Side-chain swaps in an antibody Fv against a VOC domain-containing protein

The Fv covers a mixed surface on its target, a VOC domain-containing protein: a helical patch of nonpolar side chains edged by acids, a proline-bearing loop, and a short stretch rich in basic residues. All structures and binding effects here are computational estimates that only experiments could confirm.

Target: MSPDQPQHPHQPQHQPPHPHQPQHPSTPPGGAVRLDHTVVHATDRQVSAEFLAEVLGLAVGAPFGPFLPVDLGNGVTLDFHRQRDEPIQSQHYAFLVPEDAFDVVIGRLESLRVTYYANPDHTGPGRVNHLFGGRGAYFADPDGHNMEIITRTYARP

Starting Fv: VH: EVQLVQSGAEVKKPGESLKISCKGSGYDSTDSNIGWVRQMPGKGLEWMGIIFPQFSLKRYSPSFQGQVTISADKSITTAYLQWSSLKASDTAMYYCARKDIKEPPYFDHWGQGTLVTVSS VL: DIVMTQTPLSSPVTLGQPASISCRSSQSVDDGEGYNLLYWLQQRPGQPPRLLIYEATNRLSGVPDRFSGSGAGTDFTLKISRVEAEDVGVYYCMQDYQYPITFGGGTKVEIK

The two are predicted to dock like this:
Amino acid sequence: MSPDQPQHPHQPQHQPPHPHQPQHPSTPPGGAVRLDHTVVHATDRQVSAEFLAEVLGLAVGAPFGPFLPVDLGNGVTLDFHRQRDEPIQSQHYAFLVPEDAFDVVIGRLESLRVTYYANPDHTGPGRVNHLFGGRGAYFADPDGHNMEIITRTYARP
Amino acid sequence: EVQLVQSGAEVKKPGESLKISCKGSGYDSTDSNIGWVRQMPGKGLEWMGIIFPQFSLKRYSPSFQGQVTISADKSITTAYLQWSSLKASDTAMYYCARKDIKEPPYFDHWGQGTLVTVSS
Amino acid sequence: DIVMTQTPLSSPVTLGQPASISCRSSQSVDDGEGYNLLYWLQQRPGQPPRLLIYEATNRLSGVPDRFSGSGAGTDFTLKISRVEAEDVGVYYCMQDYQYPITFGGGTKVEIK
Repeated sequence: MSPDQPQHPHQPQHQPPHPHQPQHPSTPPGGAVRLDHTVVHATDRQVSAEFLAEVLGLAVGAPFGPFLPVDLGNGVTLDFHRQRDEPIQSQHYAFLVPEDAFDVVIGRLESLRVTYYANPDHTGPGRVNHLFGGRGAYFADPDGHNMEIITRTYARP
Repeated sequence: EVQLVQSGAEVKKPGESLKISCKGSGYDSTDSNIGWVRQMPGKGLEWMGIIFPQFSLKRYSPSFQGQVTISADKSITTAYLQWSSLKASDTAMYYCARKDIKEPPYFDHWGQGTLVTVSS
Repeated sequence: DIVMTQTPLSSPVTLGQPASISCRSSQSVDDGEGYNLLYWLQQRPGQPPRLLIYEATNRLSGVPDRFSGSGAGTDFTLKISRVEAEDVGVYYCMQDYQYPITFGGGTKVEIK
């Protein structure tokens, strides 16, 4: 990944990850902290889970208490949660997809008649961006969450 | 006022195709999902599947996957249940029901039913 | 699939007397936040199903107060405190915790 591109600012607003319990001083601090799961709030968790799973080519899992999970395939789970009685605040979720999956995802968005955009403010309708040597696009989920697919991780200082 | 009006009764022969409809009014199609329920003569209720009309996404009961097609036209707030080749065992009453995605109750409005009779 | 088991299959009742219908699910339908995604439907003869009770205990608007729902987890009950002639029909429990949505086998309430 080339670091010569300007960093594209984005401000994800999402719940902090659920903490996990590292165990002993005798285990070296082994690898990085990784996101294990995160919550996606929805008016209807089934609708929202089915939508994103269809777009990304994933499956909706069995409920786990208040959560309807979608596994991203890398060990990270999106837990779709029905939010009662409060407006859903738009959050941003970005997904790294293989280059050969990008056009498949775009095709699914088109089949679902979901507009995608080049920019995070939803300008550039029907277009993709080419930031950081890859491709990217934004789209809204059923509750207005700002979803993003990218083919290359953003270059950061 | 929410209403679901289904197409009229059908008398068919085995092997014929059929598409029945469920036309809704009094609600925004993006706020509701439409389920289909079968009731065989003298029997209980069976969930067949549901459609999310905003995106034309659907989920079938495993017993009905590949046996019927659920679809919708959100521009006229209408859901459909379709067979490509009817069997005598498809003789039943078919109900559509609205599932409100914003508030309970679930399946709070039901269509009047469409009787499908399949006999040789 | 979550199996919903209703008892009895038939409940003949004298007018004005109570009826009680049991529904048991093969796994909990409690969503972990105190909401039991369990519903009671009434089907009068020749009519479509009608929702009576949502989330185990809440009567839908317009449902008479002689109907009450109770229970949690896997065991649920619908009670009719004083059965009236208009209550004749088949009653179904239904869960919407997990797809596929499933129904109990039904309980026929009739006047003896």

Numbering runs sequentially along each chain. Binder residues are labelled VH or VL, and unlabelled residues belong to the target. Each round makes swaps in the parent, the best design so far.

At the start, CDR-H2 lies across the helical patch, where VH R59 pairs with E50, and CDR-H3 reaches D44. CDR-L3 meets R45, Q46 and P63, while the other VL loops cover P66, H81 and R84.

1. VH F52N + VH F55Y is predicted to improve binding and becomes the parent. In CDR-H2, VH F52 rests against V47 and E50, whereas the smaller asparagine only grazes V47. VH Y55 keeps a ring against F51, V114 and P142. A polar side chain may suit the neighbourhood of E50, or the added hydroxyl may help, but the effects cannot be separated.

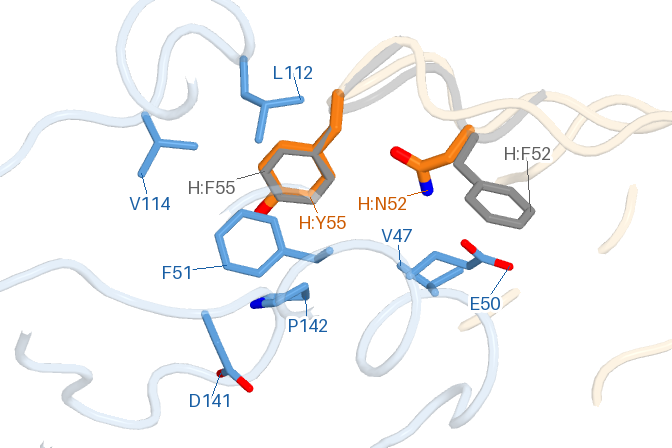
VH F52N + VH F55Y near V47, E50, F51, V114 and P142, with old side chains gray, new ones orange and target residues blue. Throughout, dashed lines are the polar contacts of just the one model drawn; the text follows the consensus of the predictions, so the two can differ.

2. VH I101L + VL Y97V scores far below the parent and is dropped. In CDR-H3, leucine stays against D44 and reaches V47, but the backbone hydrogen bond to T43 disappears. In CDR-L3, valine keeps the backbone bond to R45 while losing the tyrosine's packing against P63 and its hydrogen bond to the G65 backbone. Either swap could be responsible.

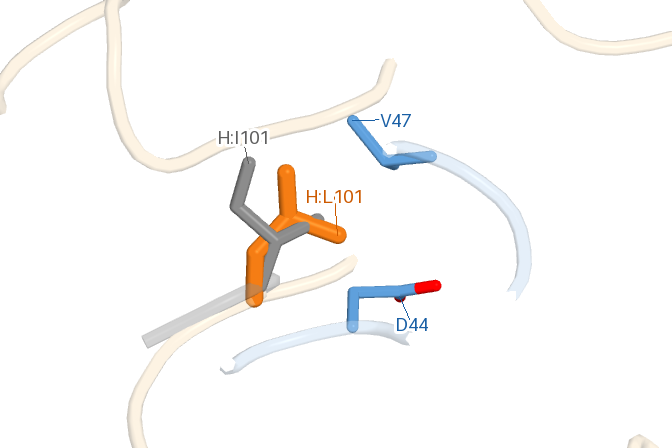
VH I101L beside D44 and V47.

3. With VL G32L + VL Y35D + VL Y97S, predicted binding is much weaker, so the parent stays. The variant cannot be placed reliably on the target, leaving only the old contacts to reason from. In CDR-L1, VL G32 skims M1 and P66 and VL Y35 lies against R84, while VL Y97 covers P63. Removing both rings plausibly costs packing, and leucine may strain a loop built around glycine.

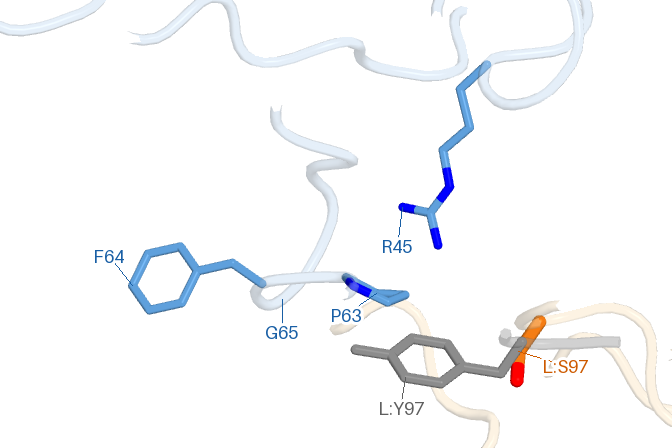
VL Y97S with R45, P63, F64 and G65.

4. VH E103W + VL Q98M scores about level with the parent and is not kept. In CDR-H3, a glutamate that brushes R82 becomes a tryptophan lying against R84. Methionine meets P63 as glutamine does, and VH N33 gains a hydrogen bond to D44. The added contacts bring no evident net benefit.

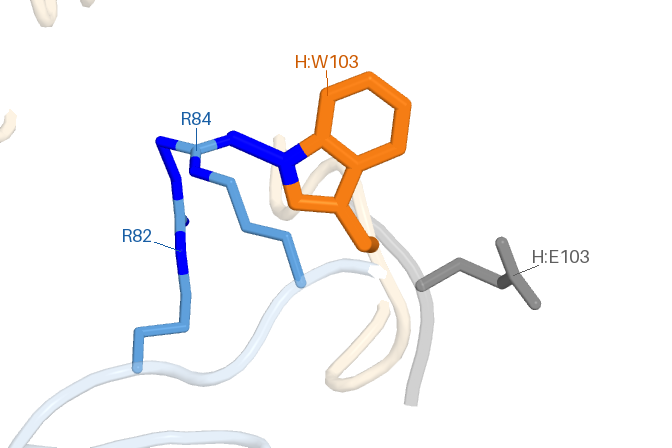
VH E103W beside R82 and R84.

5. VH E103I + VL Y99I leaves predicted affinity essentially unchanged, and the parent stands. The faint contact of VH E103 with R82 goes, while isoleucine in CDR-L3 takes over the tyrosine's packing against Q46. That contact appears not to require a ring.

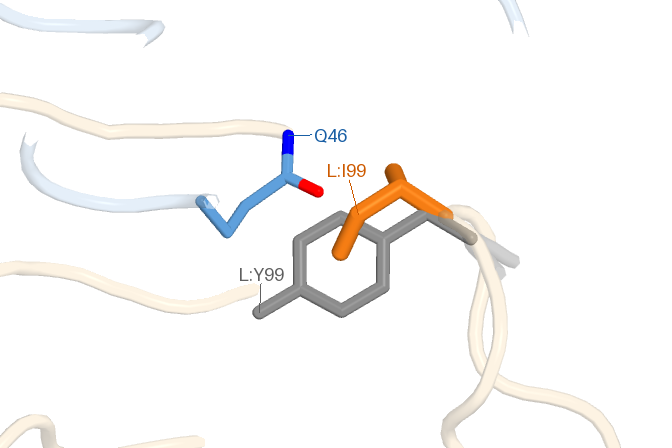
VL Y99I next to Q46.

6. VL D31F + VL Q98L is a far poorer predicted binder and is set aside. In the parent, VL D31 of CDR-L1 forms a salt bridge with R84, and VL Q98 sits against P63. No dependable model of the new complex emerges. Losing the charge pair is a plausible cause, though leucine may contribute.

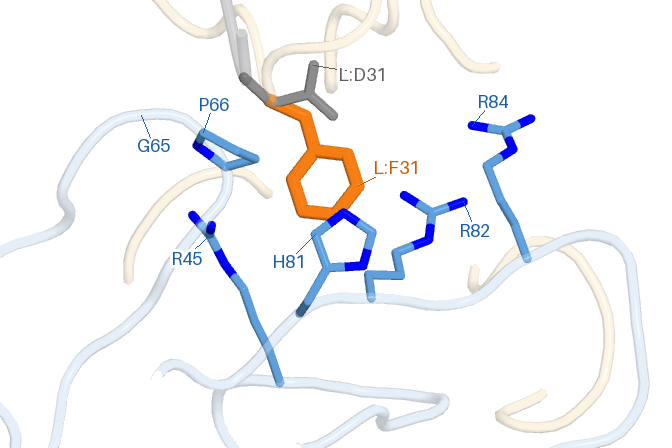
VL D31F amid R45, P66, H81, R82 and R84.

7. VH P53M + VH P105N + VL L60E scores far above the parent and replaces it. These positions, in CDR-H2, CDR-H3 and CDR-L2 respectively, make no persistent target contact before or after, so direct contacts do not explain the gain. Proline restricts the backbone, and replacing it may let the VH loops settle more favorably, but no single swap can be credited.

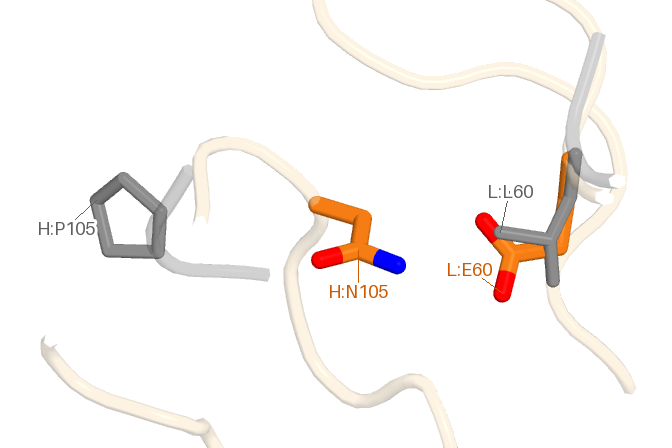
VH P105N + VL L60E, with the old binder overlaid on the new pose and no target residue near enough to draw.

8. VH L57E + VH P104Y is predicted to impair binding severely and is discarded. The parent's VH L57 nestles against F51, E54 and L112, while VH P104 lightly touches R82 and R84. The variant's placement is uncertain. Glutamate would bring a negative charge beside nonpolar residues and another acid, a likely mismatch, and tyrosine could also disturb CDR-H3.

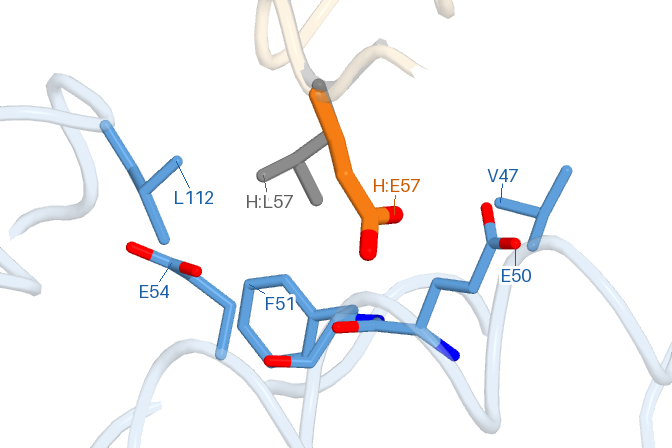
VH L57E overlaid on the parent's pose, near F51, E54 and L112.

9. For VH Y55R + VH P104Q + VL Y97F, predicted affinity is much lower, and the parent is retained. Arginine gives up the ring's packing against F51, V114 and P142 for a hydrogen bond to the D141 backbone. VL F97 still covers P63. Hydrogen bonds involving backbone atoms also link VL F97 to R45, VH Q104 to R82 and VH N105 to T43. These polar gains seem unable to replace the nonpolar packing.

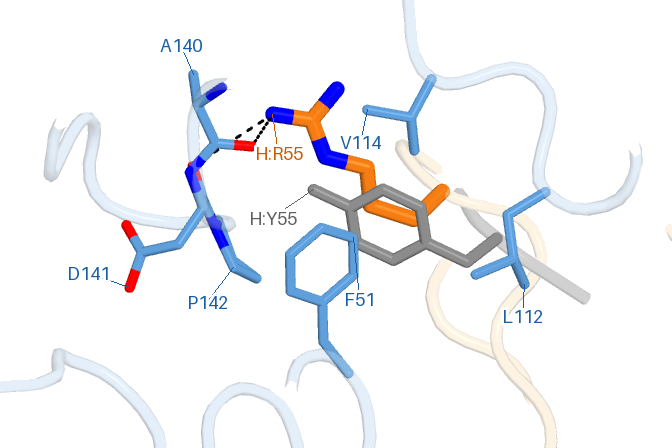
VH Y55R with F51, V114, D141 and P142.

10. VL D31Q + VL Q98I scores below the parent and goes no further. In this parent VL D31 only skirts G65, P66 and R84, and its replacement leans on R45. Isoleucine preserves the P63 contact. Nearby, VL E33 loses both its packing against P66 and its hydrogen bond to H81, suggesting an unfavorable shift of CDR-L1.

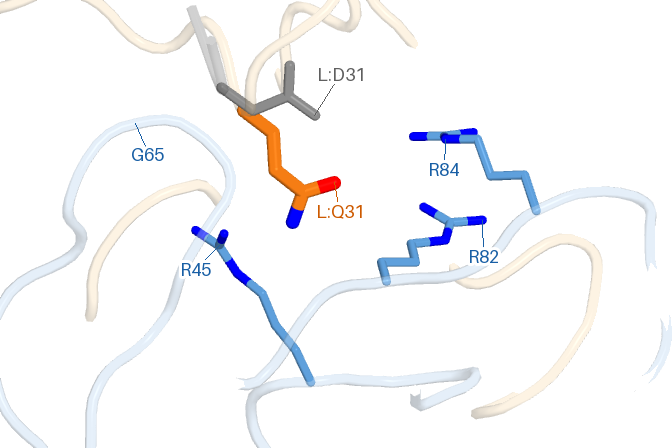
VL D31Q near R45, G65, R82 and R84.

11. VH Y55L + VH I101R + VH E103L makes a much poorer predicted binder and is not adopted. VH L55 holds F51 but no longer reaches V114 or P142. VH R101 stays against D44 and adds a salt bridge to D143, and VH L103 lies along R82 and R84. As in round 9, the missing ring may outweigh new contacts elsewhere.

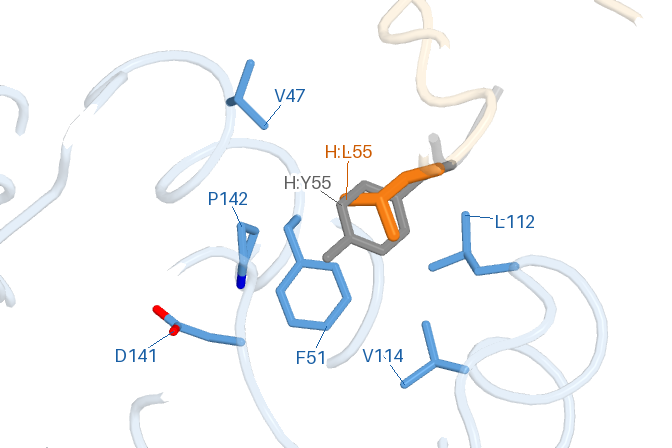
VH Y55L near F51, L112, V114 and P142.

12. After VH K102R + VH P104N, predicted binding is about the same, so the parent carries on. Arginine trades the lysine's contact with T43 for a salt bridge to D143 and a hydrogen bond to the P142 backbone. VH N104 makes a backbone hydrogen bond to R82, VH K99 pairs with D44, and VH I101 reaches V47. The cost of stripping water from the polar groups may cancel their benefit.

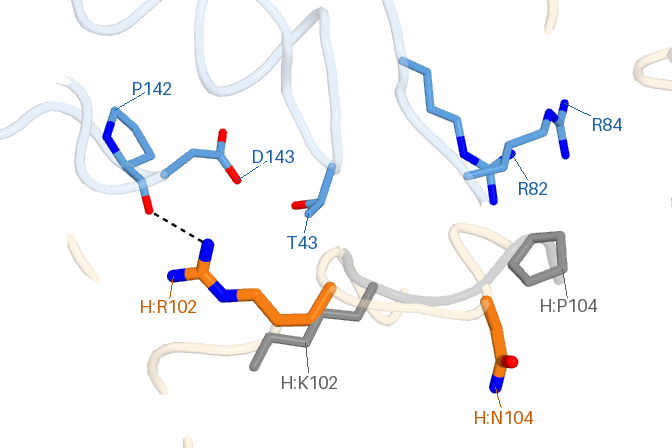
VH K102R + VH P104N with T43, R82, R84, P142 and D143.

13. VH R59F + VH E103A + VL Y97K scores far below the parent, which stays. Phenylalanine lies against Q46 and E50 but cannot reproduce the arginine's salt bridge. VL K97 loses P63 and only brushes R45, a like charge. Both changes look costly, despite a backbone hydrogen bond from VH A103 to R82.

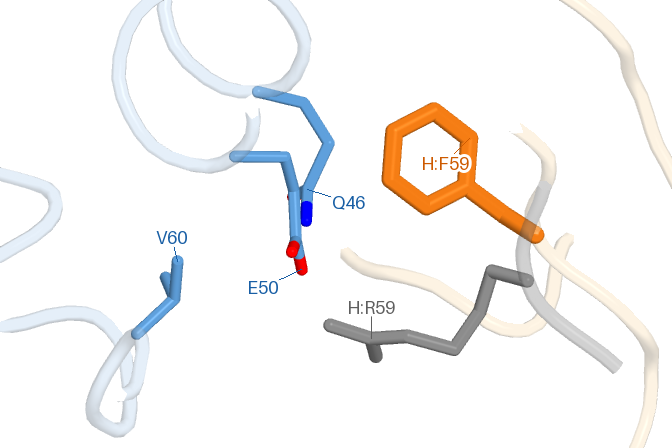
VH R59F beside Q46, E50 and V60.

14. With VH K99H + VL Y35W + VL E55Q, predicted affinity is far lower, and the swaps are dropped. Histidine in CDR-H3 grazes D44 just as lysine does. Tryptophan loses the tyrosine's contact with R84, and neutral glutamine in CDR-L2 loses the salt bridges to R82 and R84. Letting go of these arginines is the likeliest explanation.

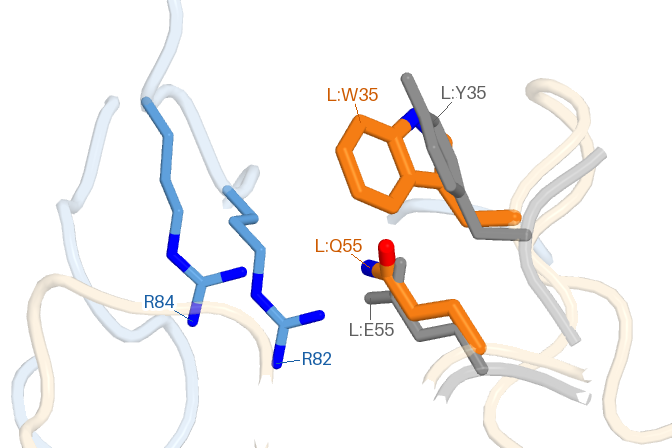
VL Y35W + VL E55Q near R82 and R84.

15. VH L57Y + VH I101K + VL Y99T is predicted to impair binding greatly, leaving the parent in place. Tyrosine keeps F51 and L112, loses E54, and adds packing against V47 and E50 with a hydrogen bond to the E50 backbone. VH R59 also presses against E50. Lysine touches T43 instead of D44, and threonine retains Q46. The contacts give no clear cause, though the ring may be too bulky or the lost D44 contact may matter.

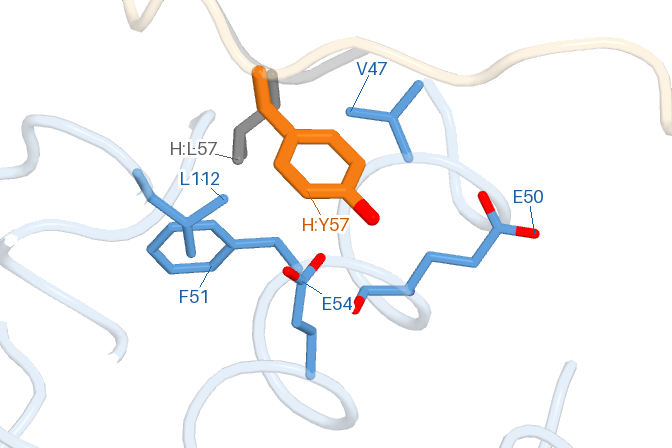
VH L57Y with V47, E50, F51, E54 and L112, the old binder overlaid on the new pose.

16. VH Y55T + VL D31Y + VL Y99V gives much weaker predicted binding and is not kept. Threonine reaches F51 but not V114 or P142. VL Y31 settles against R45 and P66 and hydrogen-bonds to the backbones of P66 and R82, while VL E33 loses P66. Valine retains Q46, and VH R59 adds packing against E50. Loss of the VH Y55 ring is again a plausible cause.

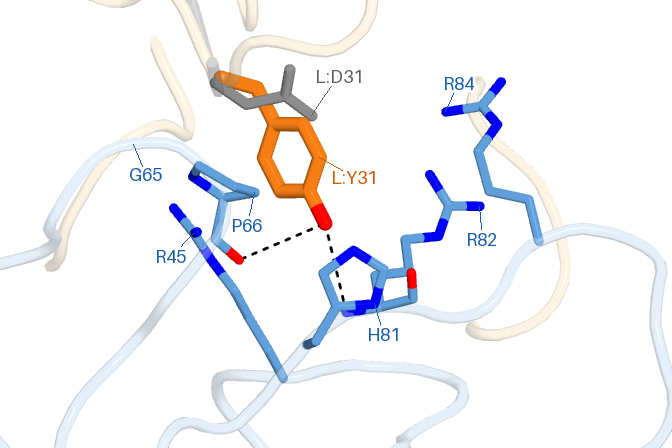
VL D31Y among R45, P66, H81, R82 and R84.

The best design is the parent from round 7, a far better predicted binder than the start, with a confidently modelled interface. It carries VH F52N + VH P53M + VH F55Y + VH P105N + VL L60E.

Final Fv: VH: EVQLVQSGAEVKKPGESLKISCKGSGYDSTDSNIGWVRQMPGKGLEWMGIINMQYSLKRYSPSFQGQVTISADKSITTAYLQWSSLKASDTAMYYCARKDIKEPNYFDHWGQGTLVTVSS VL: DIVMTQTPLSSPVTLGQPASISCRSSQSVDDGEGYNLLYWLQQRPGQPPRLLIYEATNRESGVPDRFSGSGAGTDFTLKISRVEAEDVGVYYCMQDYQYPITFGGGTKVEIK

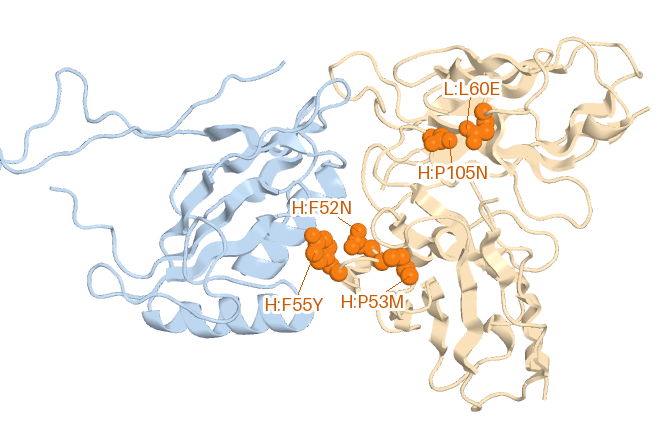
The final complex, with the target pale blue, the Fv pale orange and side chains that differ from the start as orange spheres.

Because every round combines swaps, preferences at single positions are inferences. On the helical patch, the predictions favor an aromatic ring at VH 55 spanning F51, V114 and P142, leucine at VH 57, and arginine at VH 59 opposite E50. VH I101 and VH K102 cover D44 and T43. At the basic stretch they favor acidic VL E55 facing R82 and R84, VL Y35 against R84, and VL E33 bonded to H81. A ring at VL 97 appears to suit P63.

VH 103, VL 98 and VL 99 seem more tolerant, and loop positions without target contact, including prolines, can matter greatly. The predictions argue against putting charged or smaller residues on the nonpolar patch, removing the salt bridges to E50, R82 and R84, or trading established packing for extra hydrogen bonds.